Reading a minibinder interface on TsaE

The binder covers a patch of short helices and neighbouring loops on TsaE, the tRNA threonylcarbamoyladenosine biosynthesis protein. This surface mixes acidic side chains with leucines, a tyrosine and accessible stretches of backbone. Every structure and binding effect here is a computed estimate that only experiments could confirm.

Target sequence: MTSLNFTLKNIHQAAQFVLKHAQSNILCFHGQMGAGKTTLIKAIIAQLTGDGAQANSPTFGLVNEYTNENGETLAYHFDLYRIEDEAEALDMGIEEYLYGDKTVFLEWPEKISGLLPDASHYQIDIIDQNERKIGLK

Starting binder sequence: SVVEKIIEELEELKDKLSSEEAREIVQELIEKVAEADHHHHHHHHRYSSKELKKAIKKAFREAFRALREAGKLEIVLALIAILRAALKQ

Co-folded model of the target and the binder:
């Protein structure tokens, strides 16, 4: 298993690590609250789009849609922290995203473990206030 | 084959359903999966294995949406289980 330590200054290296090891369009991020999952996901999206991505939030607090300058969807980002069970995720239609063709970033993927197809799983660990470790899970 | 197993499981699911609307949605899914499989086998240069998988996923997404709109989330969950197992191939 491979891992990489990173800080905010070189977070693009962690983004490259994720993309290098991805084997699915579904990318799952594990780690405690405040580990930097959202920050890393935004850095990955920036690498995919060259800073042209525009964030939309059709379902507040649960999903962000990222589009390019032409309005084409590039990725979805789900933060499942507040989901209580899989039925709640089904009510929002998460299966249509999981079985679609776009990149899907998931925070707190254990909330829907019974619904997930094969996905790439990453763990973010806090080393100290400024340093994190990203690894394959 | 993976497609034959999908169709067998979908037929078994359909036979257990009491809702005529749900049965029709699952029947349409079966037909679309079979059509994609026929295209893959008889029109090899038009459907690769990747294109077959994409066509199957699209058919399932249409069924997911229809069943959710019909209030049949338990059936959506059953379809997810079938598709999830098939895609691990």

The binder has 89 residues and meets the target through helices 3 and 4. All substitutions are in the binder. Each variant is built on and compared with the reference, the best design up to that point.

1. Problem: What does V76K, in helix 4, do to predicted binding? Solution: It brings a large predicted loss, and the starting design remains the reference. V76 rests against the target's E95, whereas the lysine variant has no reliable modelled placement. Lysine might seem a natural partner for glutamate, but a nearby opposite charge is evidently not enough.

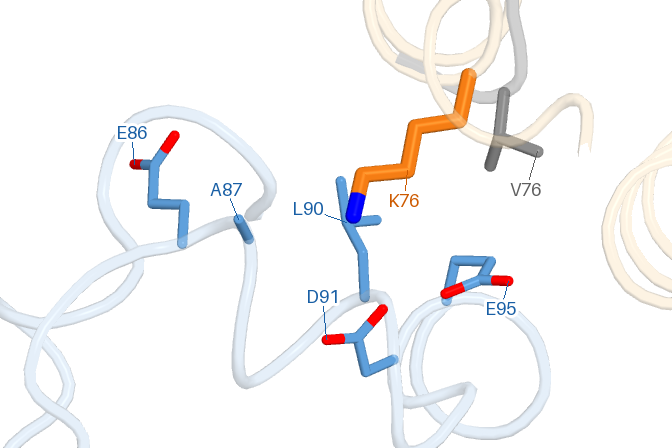
V76K laid onto the earlier design's pose near target L90, D91 and E95, with the old side chain gray, the new one orange and target residues blue. The close-ups each come from a single predicted structure, whose polar contacts are dashed; some don't hold up in repeat predictions, and the text doesn't count them.

2. Problem: How does L73R, also in helix 4, compare? Solution: Predicted affinity rises, and L73R is carried forward. Leucine simply lies against the target's D91. Arginine forms a salt bridge with it and also touches target A87 and L90, although binder R68 loses its packing against target E96. A side chain with a hydrocarbon stem and a charged tip plausibly suits this mixed surface.

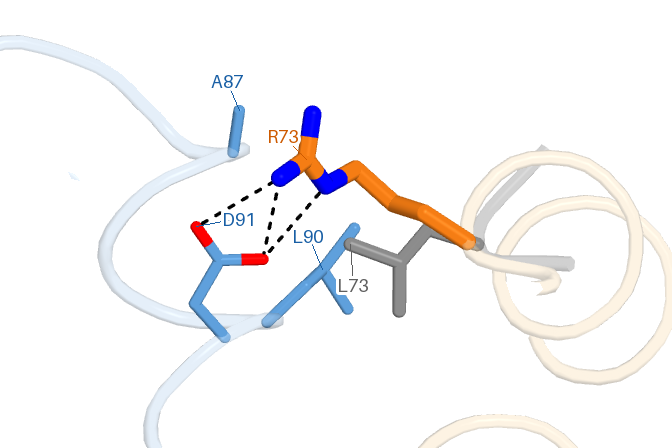
L73R with target A87, L90 and D91.

3. Problem: What follows from L83R in helix 4 together with Q89I at the C-terminus? Solution: The variant is far less likely to bind, by the model, and is set aside. In the reference, L83 leans on the target's Y99 and Q89 has no lasting contact. The variant cannot be placed with confidence. Putting a charge where leucine meets an aromatic ring is a plausible cause, but the two substitutions are not separated.

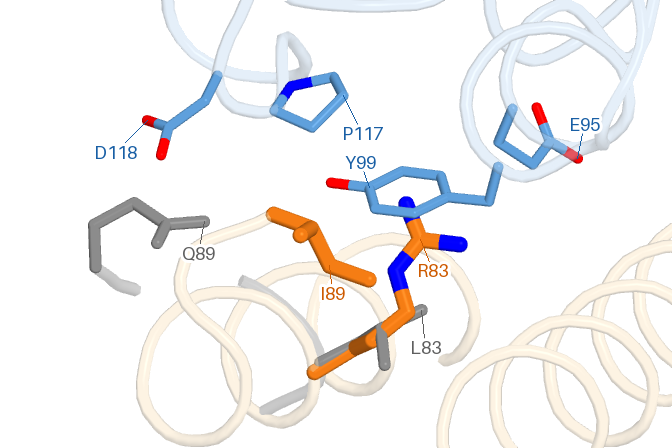
L83R and Q89I laid onto the earlier design's pose, with target E95, Y99, P117 and D118.

4. Problem: Where does pairing R61Q in helix 3 with R73M in helix 4 lead? Solution: Predicted affinity falls sharply, so the reference stands. R61 lies across target E96, Y99 and G100 and hydrogen-bonds to the Y99 backbone, while R73 makes the salt bridge to target D91. With both replaced, the model finds no dependable arrangement. Two positive charges disappear opposite an acidic surface, but this variant cannot tell us which substitution matters.

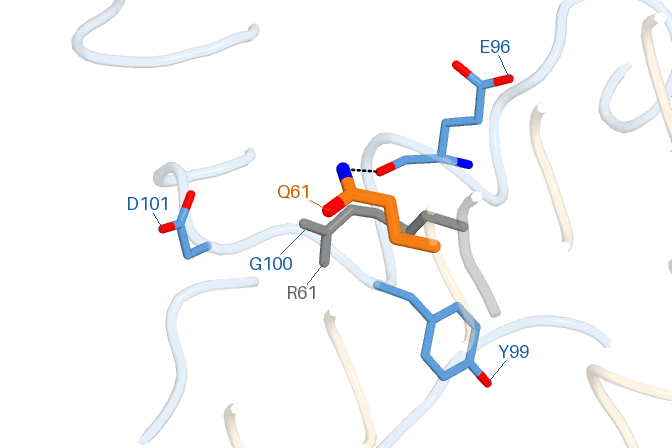
R61Q with target E96, Y99, G100 and D101.

5. Problem: What happens when R61V is combined with V76R? Solution: This is a better predicted binder, and both substitutions join R73 in the new reference. V61 keeps contact with target E96 and Y99 but gives up G100 and the backbone hydrogen bond. R76 turns a simple contact with target E95 into a salt bridge, touches target L90 and hydrogen-bonds to its backbone. Elsewhere, binder R68 loses target G93, and binder I80 loses target Y99. Arginine's broad tip may serve two partners in a way lysine in variant 1 cannot, though the backgrounds differ and the credit belongs to the pair.

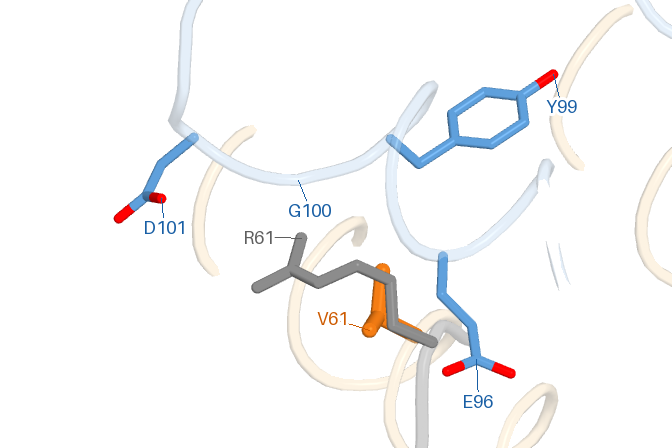
R61V with target E96, Y99, G100 and D101.

6. Problem: How does the binder respond to V61Q plus R84K, the latter in helix 4? Solution: The result is a large predicted loss, and neither is kept. Q61 still touches target Y99 but trades packing on E96 for a hydrogen bond to its backbone. K84, like R84, hydrogen-bonds to the backbone of target G114 and L116, while its packing shifts from L115 to L116. Binder R68 regains target G93. So much survives that the contacts do not explain the size of the loss, and either substitution could be responsible.

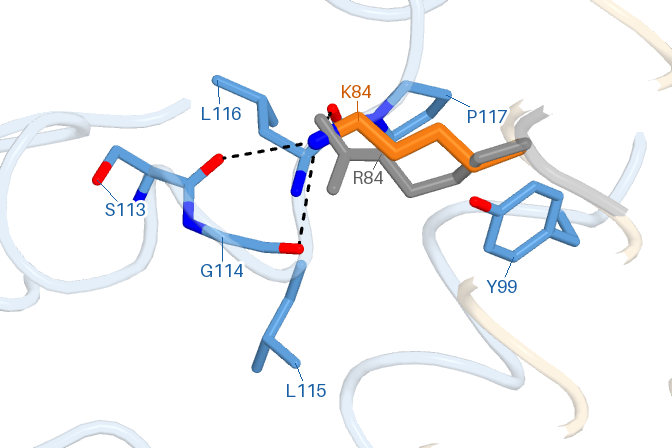
R84K with target Y99 and the stretch from S113 to P117.

7. Problem: Does L83I, an exchange of isomers, make a difference? Solution: It gives a predicted gain and enters the reference. Both side chains sit against the target's Y99. With isoleucine, binder R84 adds a hydrogen bond to the backbone of target S113, while binder L87 loses touch with Y99. The different branching may let helix 4 settle more favorably while keeping a hydrophobic partner for the ring.

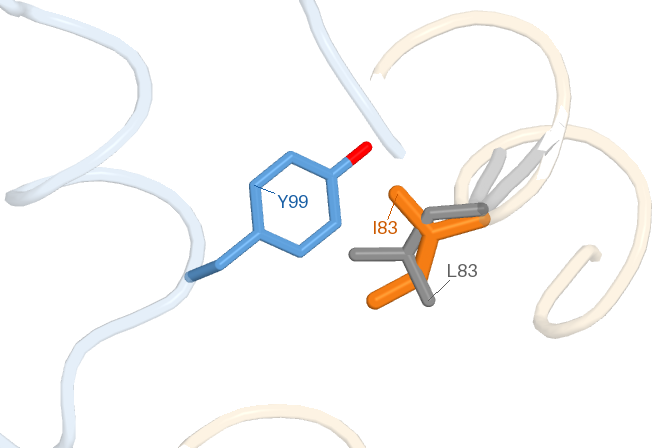
L83I with target Y99.

8. Problem: What is the effect of D15G in helix 1? Solution: Predicted affinity is about the same, and the reference keeps D15. Neither residue has a persistent contact with the target. Glycine generally makes a helix less stable, but no such cost shows in this comparison.

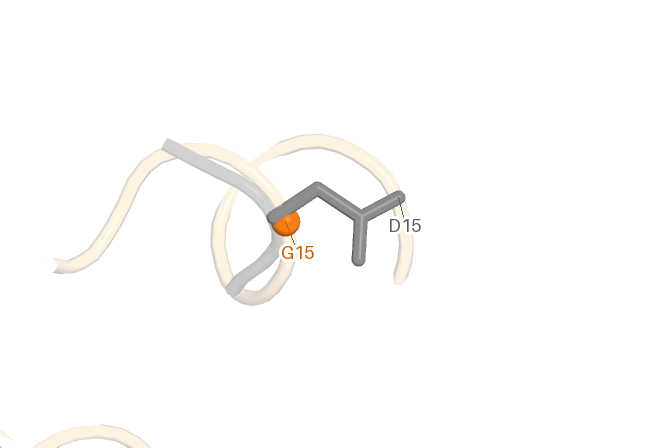
D15G, with no target residue close enough to be drawn.

9. Problem: How does L77Y in helix 4 fare? Solution: It is a poorer predicted binder, so L77 stays. Leucine meets the target's L90, and tyrosine reaches both L90 and L115. Touching more residues need not mean fitting better: the rigid ring and its hydroxyl may sit less comfortably beside these leucines than an aliphatic side chain does.

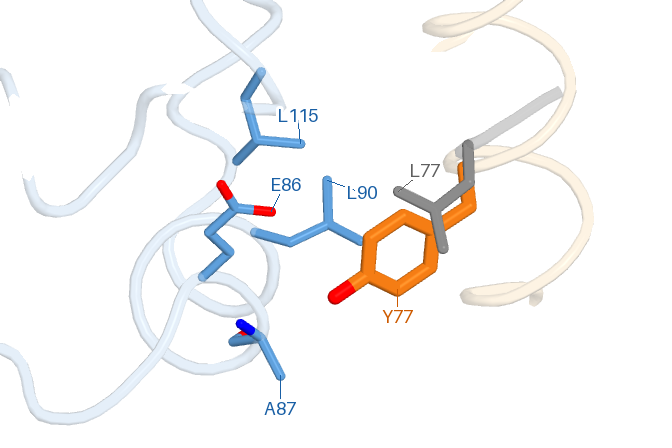
L77Y with target E86, A87, L90 and L115.

10. Problem: What comes of E9D in helix 1 with S18E in a loop? Solution: There is no appreciable predicted change, and the reference is retained. Neither position engages the target steadily, before or after. The added negative charge is presumably too far from the acidic patch to matter.

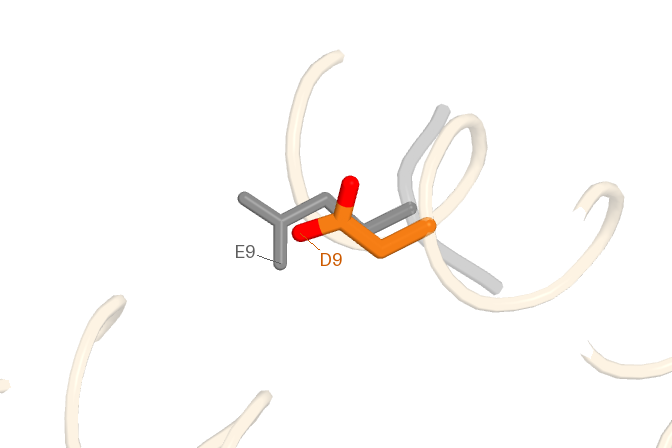
E9D, with no target residue near enough to be shown.

11. Problem: What do V61H and K88T, the latter in the C-terminal loop, do together? Solution: Predicted affinity falls steeply, and both are dropped. H61 keeps valine's contacts with target E96 and Y99, adding G100 and a hydrogen bond to the E96 backbone. Position 88 only grazes target D118 in either form. These contacts give no clear reason for the loss. As with glutamine, a polar replacement at 61 accompanies a poor prediction, but it is never tested alone.

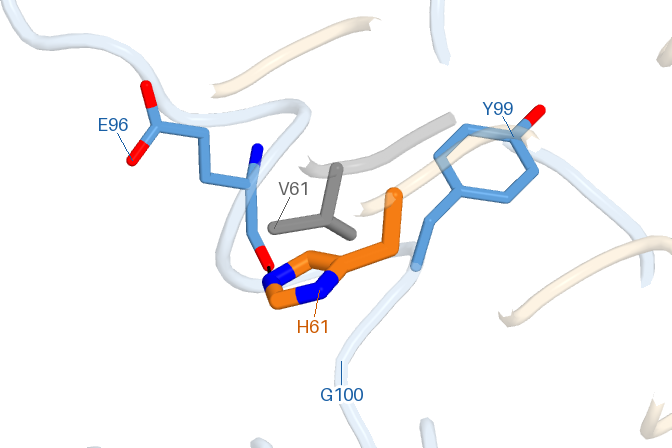
V61H with target E96, Y99 and G100.

12. Problem: What happens with R76Y? Solution: By the model, the variant is much less likely to bind, and R76 remains. Arginine links the target's E95 side chain and L90 backbone, whereas the tyrosine variant has no trustworthy placement. Tyrosine cannot make the salt bridge and may fit poorly. Since valine is tolerated in earlier designs and lysine is not, shape probably matters alongside charge.

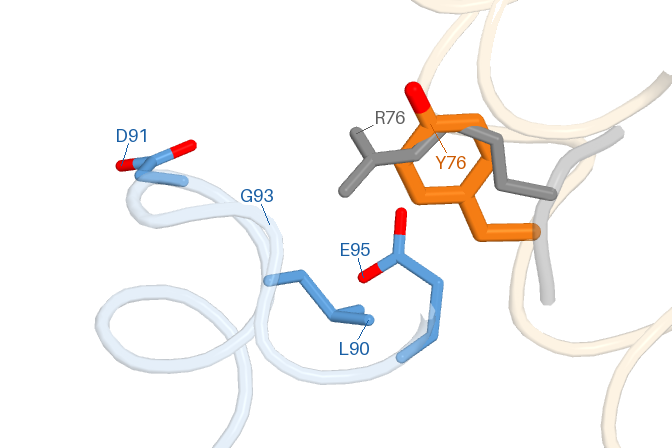
R76Y with target L90, D91, G93 and E95.

13. Problem: What does R73M do by itself? Solution: Predicted affinity is essentially unchanged, so the reference keeps R73. The salt bridge to target D91 goes, but M73 lies against target L90, and binder R76 gains contact with L90 too. Packing may compensate for the lost charge pair. This casts suspicion on R61Q in variant 4, although that reference lacks R76 and may depend more on R73.

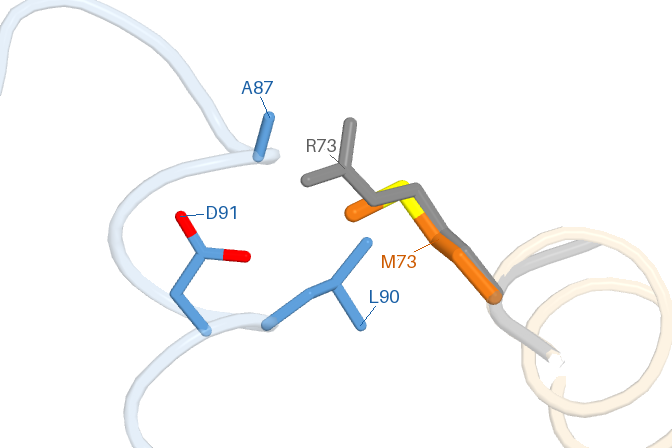
R73M with target A87, L90 and D91.

14. Problem: What is the outcome of F64I in helix 3 with R84V in helix 4? Solution: The pair gives a large predicted loss and is not adopted. F64 rests against target E95 and Y99. R84 hydrogen-bonds to the backbone of target S113, G114 and L116 and lies against the last two. The model cannot settle on a complex for the variant. Isoleucine lacks the broad ring and valine's side chain cannot donate hydrogen bonds, so either change could account for the result.

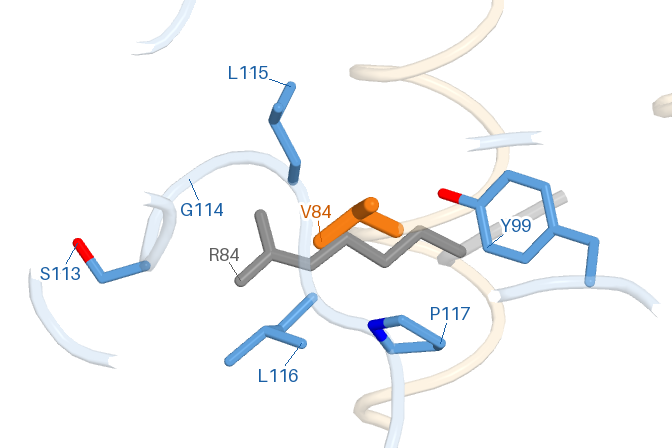
R84V with target Y99 and residues S113 to P117.

15. Problem: How does I83T compare with the reference? Solution: It is a far poorer predicted binder, and I83 stays. Threonine still touches the target's Y99, so the contacts alone do not reveal the cost. It branches like isoleucine but is smaller and carries a hydroxyl, which suggests that the tyrosine needs a substantial nonpolar partner here.

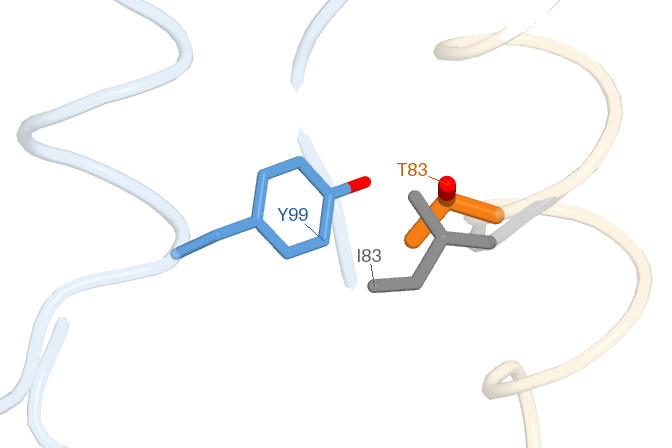
I83T with target Y99.

16. Problem: What does I80M in helix 4 change? Solution: Predicted affinity falls, leaving I80 in place. Both residues contact target E95 and L115. Binder R68 gains target G93, while binder R84 gains target P117 but loses its hydrogen bond to the S113 backbone. The longer, more flexible methionine may disturb the seating of nearby R84.

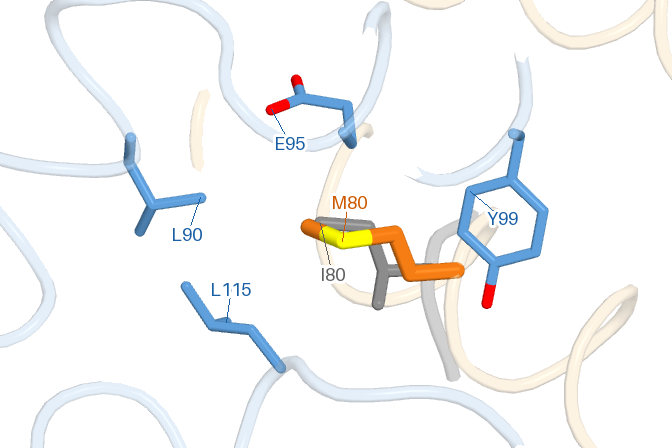
I80M with target L90, E95, Y99 and L115.

17. Problem: What results from I83D? Solution: The variant is far less likely to bind, by the model, and the reference holds. D83 keeps contact with target Y99 and adds a hydrogen bond to it. Binder K57 and F60 also come against Y99, and K57 hydrogen-bonds to target N25. Meanwhile binder V61 loses target E96, and binder I80 loses target E95. The new bonds probably cannot repay the cost of shielding a carboxylate from water near an acidic surface.

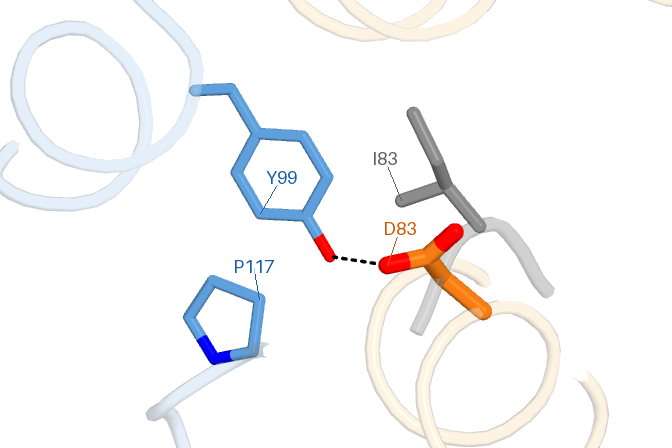
I83D with target Y99 and P117.

The best design overall is variant 7, which carries R61V, L73R, V76R and L83I. It is a far better predicted binder than the starting design, and its interface is modelled with confidence.

Final binder sequence: SVVEKIIEELEELKDKLSSEEAREIVQELIEKVAEADHHHHHHHHRYSSKELKKAIKKAFVEAFRALREAGKREIRLALIAIIRAALKQ

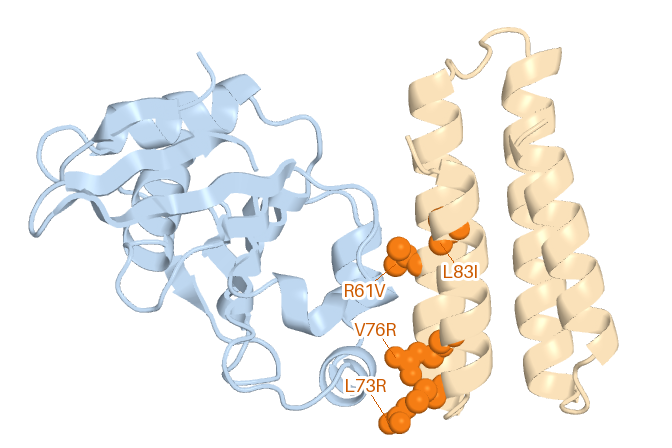
The whole final complex, with the target pale blue, the binder pale orange and side chains that differ from the start as orange spheres.

The predictions favor a binder that gives the target's Y99 nonpolar company and meets its acidic residues with well-placed arginines. Binder V61, F64 and I83 contact Y99. The evidence is clearest at 83, where isoleucine is preferred to leucine and both threonine and aspartate bring large predicted losses. Aliphatic L77 and I80 meet target L90 and L115, and are preferred to tyrosine and methionine respectively.

Among the charged positions, binder R76 joins target E95 to the L90 backbone, and lysine and tyrosine there are both strongly disfavored. Binder R73 pairs with target D91, though methionine does about as well in the final design. Binder R65 and R68 form salt bridges to target E96 but are never varied. Binder R84 holds the backbone of target S113, G114 and L116.

The predictions argue against polar or charged residues at 83, and against assuming that extra contacts mean a better fit. They also suggest caution with glutamine or histidine at 61 and with replacing F64 or R84, although those changes are tested only in pairs. The substitutions tried at 9, 15 and 18, away from the interface, make little predicted difference.